# Designing a minibinder against a bacterial glycosyl hydrolase

The target is a bacterial glycosyl hydrolase, or possibly one domain of it. The binding site combines β-strands with their neighboring loops and offers both hydrophobic and polar groups. The binder is a 63-residue miniprotein that approaches it with two helices.

Target sequence: MTWREIPWPLKAVPGQAGHLWFVSTQGLYRSTDGGARFTRIDGGVQVDQLDLGAPPPGKAHPALFAIGRKDGVRAIWRSDDEGKSWVRVNDGRHEYGRRFRCLAADMRVYGRVYVGTDGRGIVYGEPS

Starting binder sequence: SERREALYLLQYMMINERKLLASLSPKQRAAVKKLMDALLDGSIKTRKQREKAMAEYKKILAQ

The two are predicted to dock like this:
């Protein structure tokens, strides 16, 4: 059985055995015990998709990138503190018609993320 | 193995919920949420409990 239209909702954290992120319609969740129990992480973003990128400078945990809505704004967001707070990544030059379809964060370059959009192809962002 | 089975059930429900979201009634969505919350908080631990959860999920979808 294949699922082709739904992003993989469960992400394992490289280098942190038992740490998982789970994206649902009910919220963003984190486990540190291999999925035996999840805790909801509410940093103010209603996350539609999540990917893990290279760790922020001086940190061992990945940066989180999300397509989601915060304070009425649907955008690309980054968290450097494991989902507790988020900053907007896409600026006015990279709005792309509000239709962000998918994302992939670079695991080697902090802050680099690739975003697929409706009718515009793939674009990317860098930290500022 | 039991942890892996629980993760599979959770993912199965989430994938189906996303596919069916627009077709589910508010009552059905609330019932699915309760069931997901139980899976997420570790309340459903045994194989028998997971089998009951799957049966309940299918029952909710049949409403």
């Amino acid at each position: 059985m294949t699922w082709r239209e739904i992003p993989w909702p469960l992400k394992a954290v490289p280098g942190q055995a038992g740490h998982l992120w789970f994206v649902s319609t009910q919220g963003l969740y984190r486990s540190t015990d291999g999925g035996a129990r999840f805790t909801r992480i509410d940093g103010g973003v209603q996350v539609d998709q999540l990917d893990l990128g290279a760790p922020p400078p001086g940190k061992a945990h990945p940066a989180l990138f999300a397509i989601g809505r915060k304070d009425g704004v649907r955008a690309i967001w980054r968290s450097d503190d494991e989902g507790k707070s988020w900053v907007r990544v896409n600026d006015g030059r990279h709005e792309y018609g509000r239709r962000f379809r998918c994302l992939a964060a670079d695991m080697r370059v902090y802050g680099r993320v690739y975003v697929g959009t409706d009718g515009r192809g793939i674009v990317y962002g860098e930290p500022s | 193995s039991e942890r892996r089975e629980a993760l599979y059930l959770l993912q199965y429900m989430m994938i189906n919920e996303r596919k069916l979201l627009a077709s589910l009634s508010p009552k059905q969505r609330a019932a699915v949420k309760k069931l997901m919350d139980a899976l997420l908080d570790g309340s459903i631990k045994t194989r028998k409990q997971r089998e009951k959860a799957m049966a309940e999920y299918k029952k909710i979808l049949a409403q």

All structures and binding outcomes here are predicted by modeling rather than measured. Each variant is made from, and compared with, the best design so far, called the reference. Edited residues always belong to the binder.

## 1. Positions 11 and 40

The first variant changes glutamine 11 to glutamate and leucine 40 to glutamate. Gln11, in helix 1, rests on target Trp8 and Leu10. Leu40, in helix 2, packs against target Phe22, Tyr29 and Phe38, and shares a backbone hydrogen bond with that last residue.

The predicted affinity trails that of the reference, and no reliable pose emerges. Both edits bring negative charge to nonpolar surface, where shedding water is probably costly.

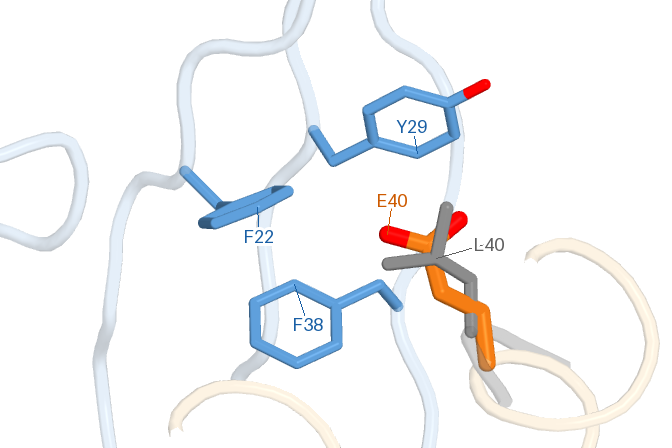
Leucine 40 to glutamate, overlaid on the reference pose near target Phe22, Tyr29 and Phe38, with the old side chain gray, the new one orange and target residues blue. Here and below, any dashes link polar atoms that lie close in one sampled model; only those that persist from model to model count as bonds in the text.

## 2. Positions 3, 7 and 19

Helix 1 takes three edits: arginine 3 to lysine, leucine 7 to tyrosine and lysine 19 to proline. Arg3 grazes the target loop around Gly34, Leu7 lies against target Leu20, Gly35 and Phe38, and Lys19 meets target Ile6.

The complex is likely looser than with the reference, and its geometry is uncertain. Proline may disrupt the helix, and tyrosine may fit poorly in the leucine's place.

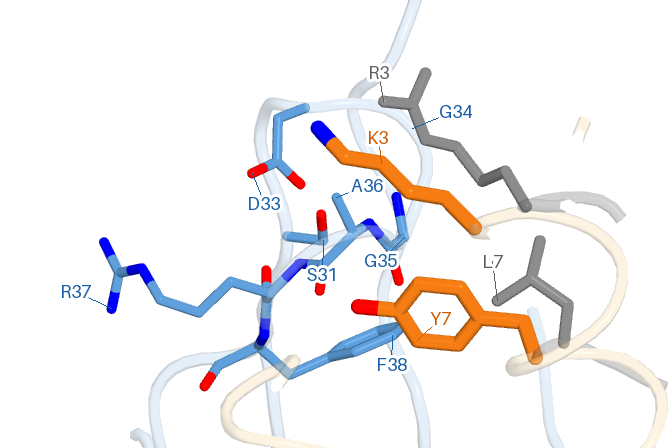
Leucine 7 to tyrosine and arginine 3 to lysine, overlaid on the reference pose near target Asp33, Gly34, Gly35 and Phe38.

## 3. Positions 11, 18 and 40

This variant changes glutamine 11 to valine, arginine 18 to tryptophan and leucine 40 to phenylalanine. Gln11 touches target Trp8 and Leu10, and Leu40 the aromatic cluster of target Phe22, Tyr29 and Phe38. Arg18, in helix 1, touches target Ile6 and hydrogen-bonds to the backbone of target Asp48.

Together the edits make predicted binding weaker, with no dependable placement. Added hydrophobicity may not compensate for losing the arginine's bond or crowding the aromatics.

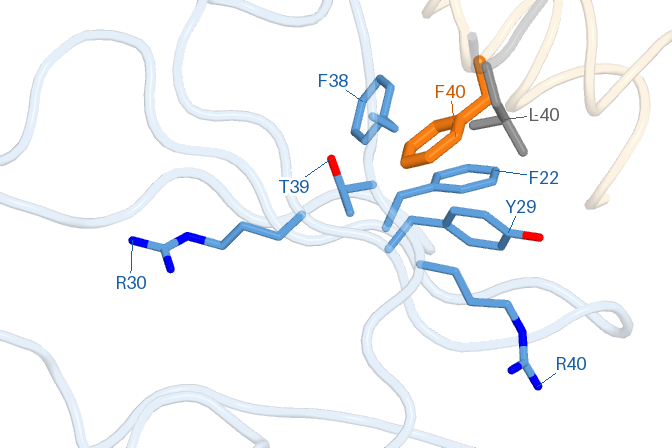
Leucine 40 to phenylalanine, overlaid on the reference pose near target Phe22, Tyr29 and Phe38.

## 4. Positions 3 and 11

The edits are arginine 3 to lysine, at the fringe of the interface, and glutamine 11 to methionine, facing target Trp8 and Leu10.

The modeled affinity falls below that of the reference, and the pose is unresolved. Both edits are chemically mild, and the contacts do not explain the loss.

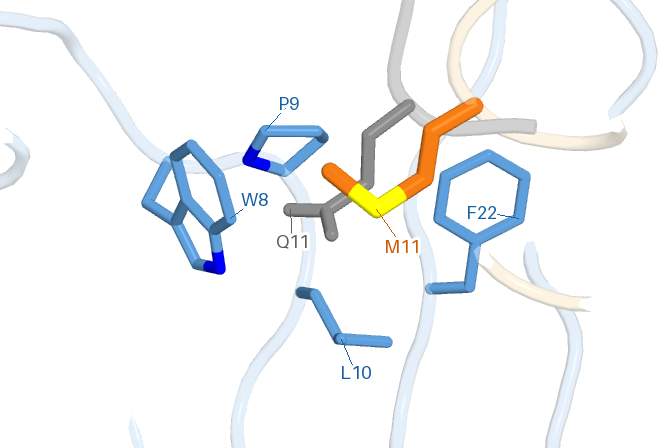
Glutamine 11 to methionine, with target Trp8, Pro9, Leu10 and Phe22.

## 5. Positions 11 and 42

Changing glutamine 11 to tryptophan, beside target Trp8 and Leu10, is paired with glycine 42 to isoleucine. Gly42 sits in a binder loop and brushes target Ala36.

The complex is likely looser, and the model cannot place it confidently. Tryptophan may be too large, while isoleucine may restrict a loop that needs glycine's flexibility.

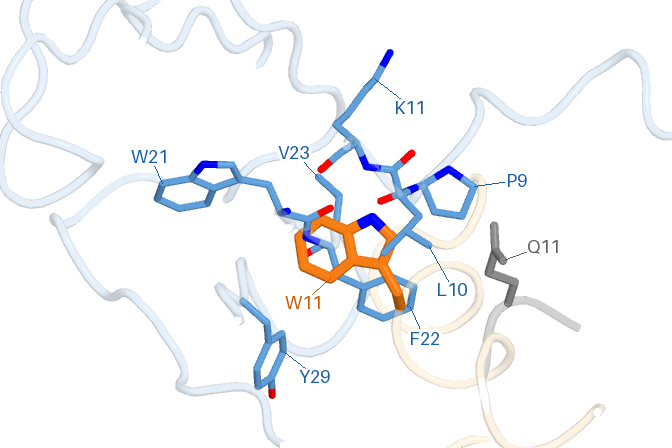
Glutamine 11 to tryptophan, overlaid on the reference pose near target Pro9, Leu10 and Phe22.

## 6. Positions 14, 15 and 33

The edits are methionine 14 to serine, isoleucine 15 to tyrosine and lysine 33 to serine. In helix 1, Met14 spans target Pro9, Phe22, Ser24 and Thr25, while Ile15 has no steady partner. Lys33, in helix 2, leans on target Gln26.

These edits make computed binding weaker and leave the pose in doubt. Serine is probably too short to cover the surface that methionine fills.

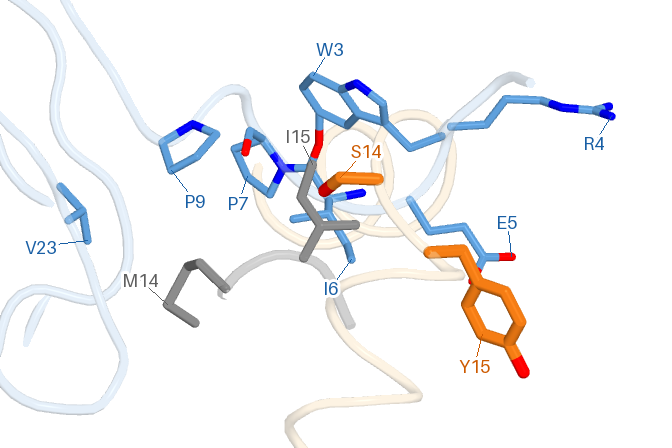
Methionine 14 to serine and isoleucine 15 to tyrosine, overlaid on the reference pose near target Ile6, Pro7, Pro9 and Val23.

## 7. Positions 10 and 37

This variant changes leucine 10 to tryptophan and aspartate 37 to methionine. The binder's Leu10, in helix 1, packs against target Phe22 and Phe38. Asp37, in helix 2, only skims target Tyr29.

The expected affinity trails that of the reference, with no trustworthy pose. A rigid double ring may not fit where leucine meets the phenylalanines.

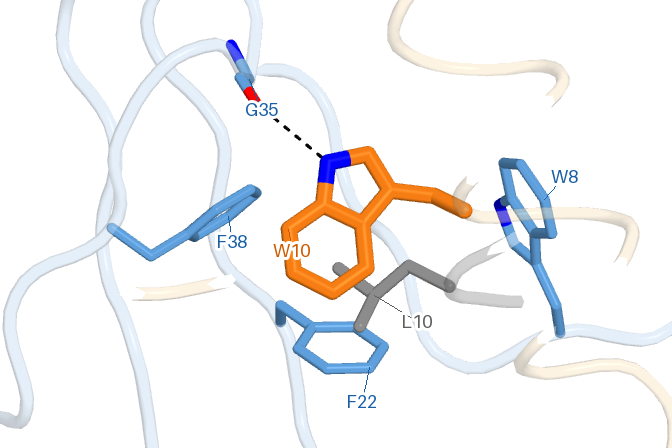
Leucine 10 to tryptophan, with target Trp8, Phe22, Gly35 and Phe38.

## 8. Positions 11, 17 and 18

Helix 1 receives glutamine 11 to tyrosine, glutamate 17 to tyrosine and arginine 18 to phenylalanine. Gln11 contacts target Trp8 and Leu10, Glu17 hydrogen-bonds to target Thr25, and Arg18 to the backbone of target Asp48.

The complex is likely looser than with the reference, and its arrangement is unclear. Bulky rings plausibly substitute poorly for the flexible polar side chains that make those bonds.

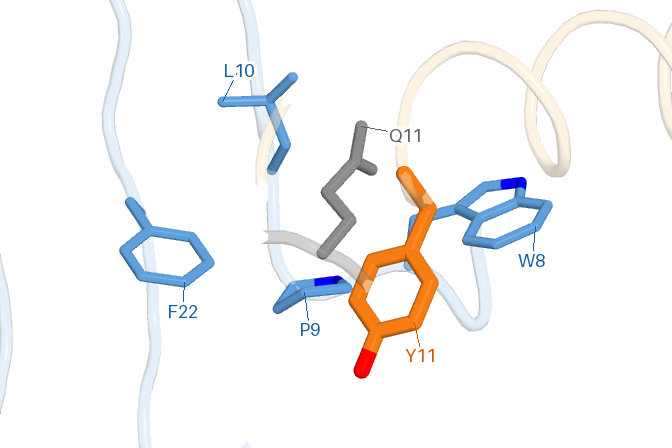
Glutamine 11 to tyrosine, with target Trp8, Pro9, Leu10 and Phe22.

## 9. Positions 7, 18 and 41

The edits are leucine 7 to glutamate, arginine 18 to glutamine and aspartate 41 to alanine. Leu7 meets target Leu20, Gly35 and Phe38, Arg18 reaches target Ile6 and Asp48, and Asp41, in helix 2, grazes target Arg37.

The combination makes predicted binding weaker, without a settled pose. Glutamate likely suits the nonpolar patch poorly, and glutamine may fall short of the arginine's bonding partner.

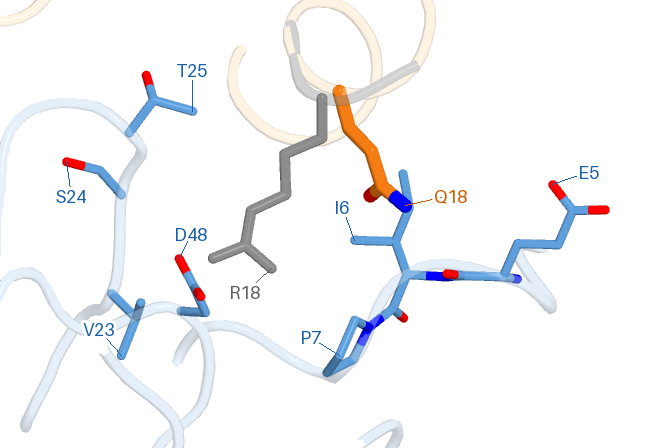
Arginine 18 to glutamine, overlaid on the reference pose near target Ile6, Thr25 and Asp48.

## 10. Positions 17, 33 and 40

This variant changes glutamate 17 to leucine, lysine 33 to arginine and leucine 40 to phenylalanine. The old residues bond to target Thr25, touch target Gln26 and pack into the aromatic cluster, respectively.

The modeled affinity is lower than that of the reference, and the placement is unreliable. Leucine cannot make the glutamate's hydrogen bond, and phenylalanine may again crowd the cluster.

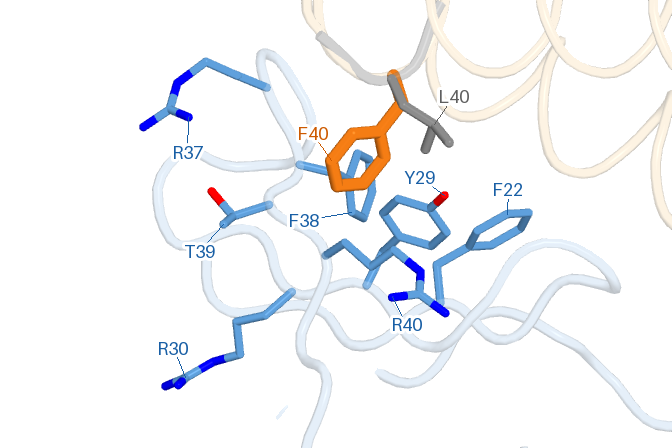
Leucine 40 to phenylalanine, overlaid on the reference pose near target Phe22, Tyr29, Arg37 and Phe38.

## 11. Positions 14, 37 and 41

The edits are methionine 14 to aspartate, aspartate 37 to tryptophan and aspartate 41 to glutamate. Met14 covers target Pro9, Phe22, Ser24 and Thr25, whereas the aspartates merely brush target Tyr29 and Arg37.

The complex is likely looser, and no convincing pose appears. Like serine, a short aspartate at position 14 probably forfeits methionine's packing, and it also adds a charge.

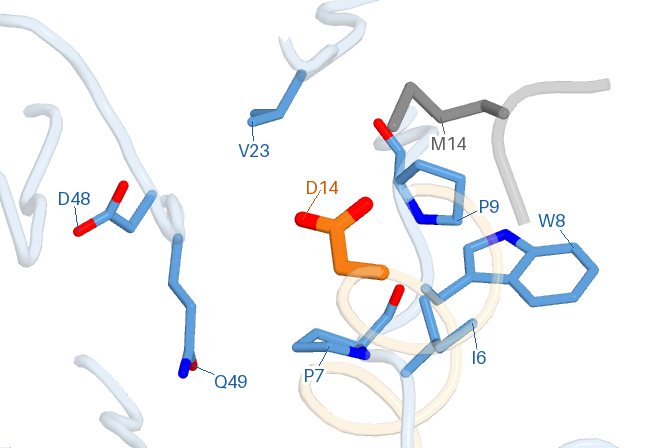
Methionine 14 to aspartate, overlaid on the reference pose near target Ile6, Trp8, Pro9 and Val23.

## 12. Positions 14, 18 and 40

Here the edits are methionine 14 to lysine, arginine 18 to leucine and leucine 40 to methionine. Met14 and Leu40 both touch target Phe22, and Arg18 bonds to the target backbone at Asp48.

They make computed binding weaker, leaving the geometry undetermined. Lysine has methionine's reach but ends in a charge, so length alone may not suffice. The lost arginine bond could also matter.

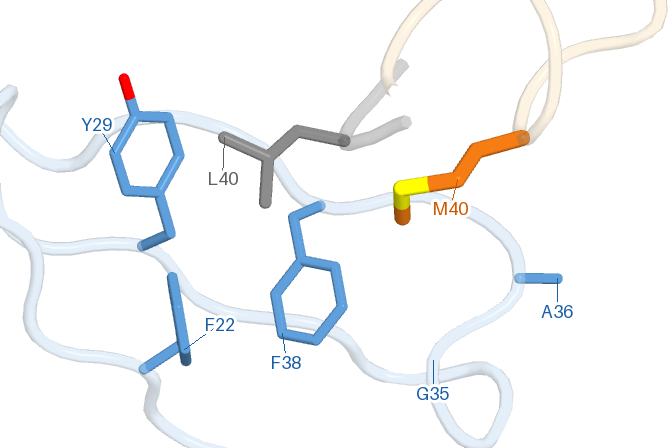
Leucine 40 to methionine, overlaid on the reference pose near target Phe22, Tyr29 and Phe38.

## 13. Positions 11, 37 and 40

This variant changes glutamine 11 to phenylalanine, aspartate 37 to tyrosine and leucine 40 to lysine. Gln11 lies on target Trp8 and Leu10, Asp37 skims target Tyr29, and Leu40 sits in the aromatic cluster.

The predicted affinity trails that of the reference, and the pose remains uncertain. Positive charge may suit the cluster no better than negative charge, though the new rings could share the blame.

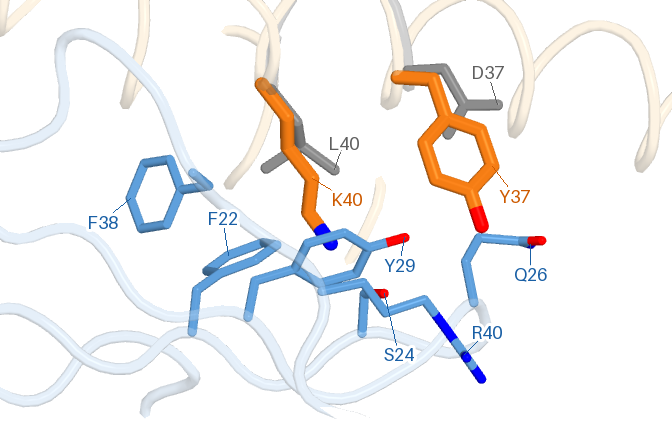
Leucine 40 to lysine and aspartate 37 to tyrosine, overlaid on the reference pose near target Phe22, Gln26, Tyr29 and Phe38.

## 14. Positions 11 and 32

The edits are glutamine 11 to valine, facing target Trp8 and Leu10, and valine 32 to phenylalanine, at a helix 2 position with no steady target contact.

The complex is likely tighter than with the reference, so this variant takes its place. Val11 keeps the glutamine's partners and adds target Pro9, suggesting that a compact nonpolar side chain suits this surface. Phe32 still has no lasting target contact but might act through the binder's fold. Neither edit is isolated, and Val11 also appears in variant 3, so its value may depend on the accompanying edits.

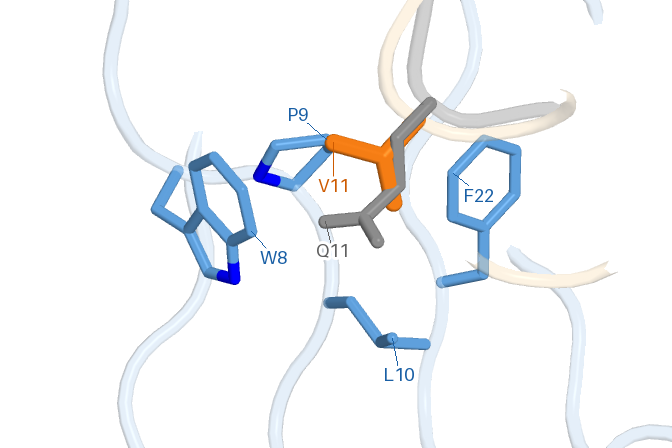
Glutamine 11 to valine, with target Trp8, Pro9, Leu10 and Phe22.

## 15. Positions 15, 30 and 36

This variant changes isoleucine 15 to glutamine, alanine 30 to lysine and methionine 36 to lysine. In the current reference, Ile15 packs against target Ile6, Trp8 and Pro9. In helix 2, Ala30 has no steady partner and Met36 touches target Phe22.

The edits make predicted binding much stronger, and all three carry into the new reference. The pose shifts. Gln15 hydrogen-bonds to the backbone of target Val23 and Thr25 and rests on target Ser24, while Lys36 bonds to target Gln26. Lys30 makes no steady contact.

Elsewhere, Leu7 gains target Leu10, Val11 gains target Phe22, and the Met14 backbone bonds to target Thr25. Arg3 leaves target Gly34, Leu7 leaves target Leu20, and the binder's Leu10 leaves target Phe22. Directional hydrogen bonds plausibly secure this arrangement, although no single edit can be credited.

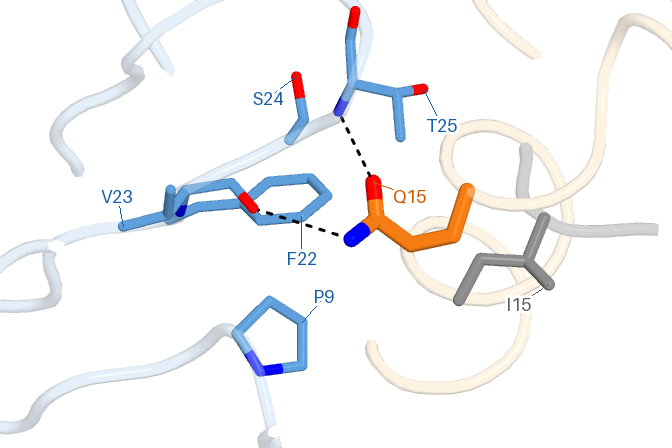
Isoleucine 15 to glutamine, with the earlier binder overlaid on the variant's pose near target Val23, Ser24 and Thr25.

## 16. Positions 36, 39 and 40

Helix 2 takes lysine 36 to glutamate, leucine 39 to methionine and leucine 40 to arginine. Lys36 bonds to target Gln26, Leu39 grazes target Gly35 and Ala36, and Leu40 now packs against target Tyr29 and Phe38.

The expected affinity falls far below that of the reference, with no credible pose. Reversing the charge may break the bond to Gln26, while arginine again puts charge in a nonpolar position.

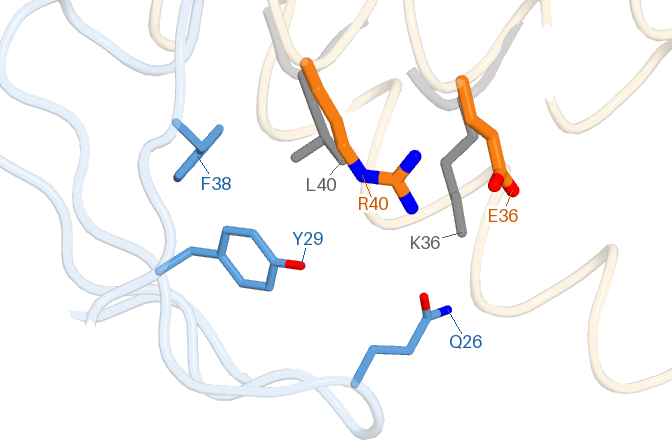
Leucine 40 to arginine and lysine 36 to glutamate, overlaid on the reference pose near target Gln26, Tyr29 and Phe38.

## 17. Positions 11 and 17

The edits are valine 11 to methionine and glutamate 17 to tyrosine. Val11 nestles against target Pro9, Leu10 and Phe22, and Glu17 now hydrogen-bonds to target Gln26.

The complex is likely much looser, and the model finds no secure placement. Methionine may overfill the valine's space, and tyrosine may be unable to reproduce the glutamate's bond.

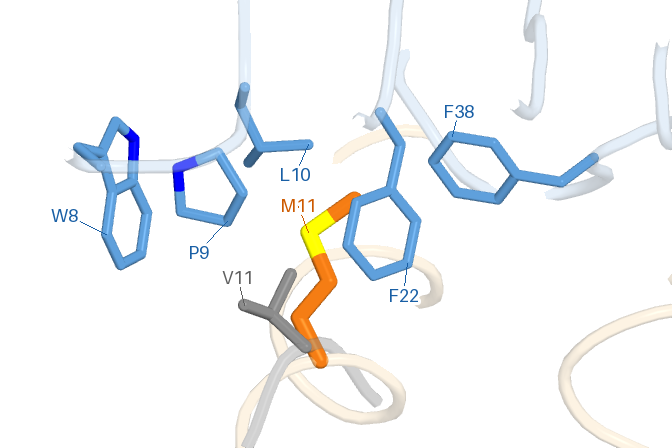
Valine 11 to methionine, overlaid on the reference pose near target Pro9, Leu10 and Phe22.

## 18. Positions 7 and 8

Helix 1 receives leucine 7 to tyrosine and tyrosine 8 to alanine. Leu7 packs against target Leu10 and Phe38, and Tyr8 against target Trp8.

The pair makes predicted binding much weaker. Tyr7 keeps target Leu10 but trades Phe38 for Gly35, and Ala8 has no steady contact. Val11 also loses target Leu10, and Gln15 its bond to target Val23. Changing the packing here appears to unsettle contacts farther along the helix.

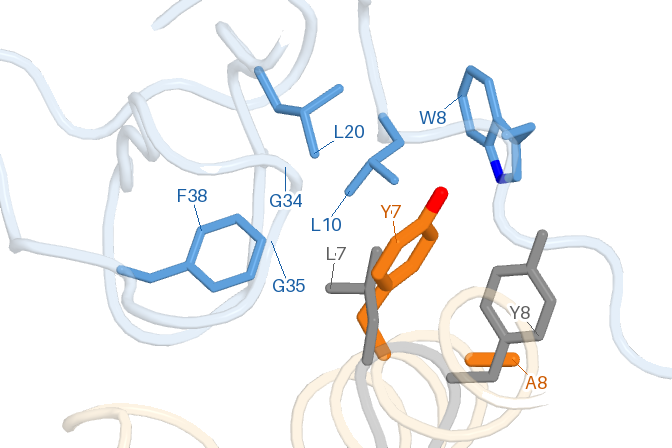
Leucine 7 to tyrosine and tyrosine 8 to alanine, with target Trp8, Leu10, Gly35 and Phe38.

## What the target wants from a binder

Variant 15 is the best design, carrying Val11, Gln15, Lys30, Phe32 and Lys36. Its modeled interface is confident, and it is predicted to bind far better than the start.

Final binder sequence: SERREALYLLVYMMQNERKLLASLSPKQRKAFKKLKDALLDGSIKTRKQREKAMAEYKKILAQ

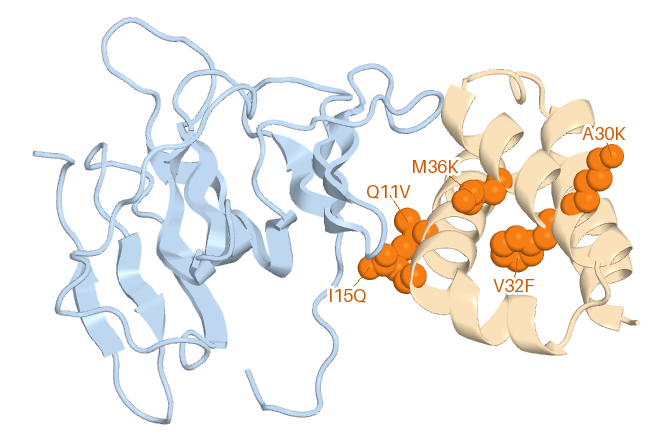
The whole final complex, with the target pale blue, the binder pale orange and side chains that differ from the start as orange spheres.

The predictions favor a nonpolar core of well-fitted side chains. Binder leucines 7, 10 and 40 gather on target Phe38, compact Val11 meets target Pro9, Leu10 and Phe22, long Met14 reaches target Phe22 and Tyr29, and aromatic Tyr8 covers target Trp8.

Beside that core, they favor hydrogen bonding. Binder Gln15 engages the target backbone at Val23 and Thr25, while Glu17 and Lys36 converge on target Gln26. The backbones of binder Met14, Leu40 and Gly42 bond to target Thr25 and Gln26, Phe38, and Ala36, respectively.

Since every variant combines edits, the cautions are inferences. The predictions argue against charge at binder positions 7, 14 and 40, bulky rings at 7, 10, 11 and 40, short side chains at 8 and 14, and replacements that disturb the hydrogen bonds at 17 and 36.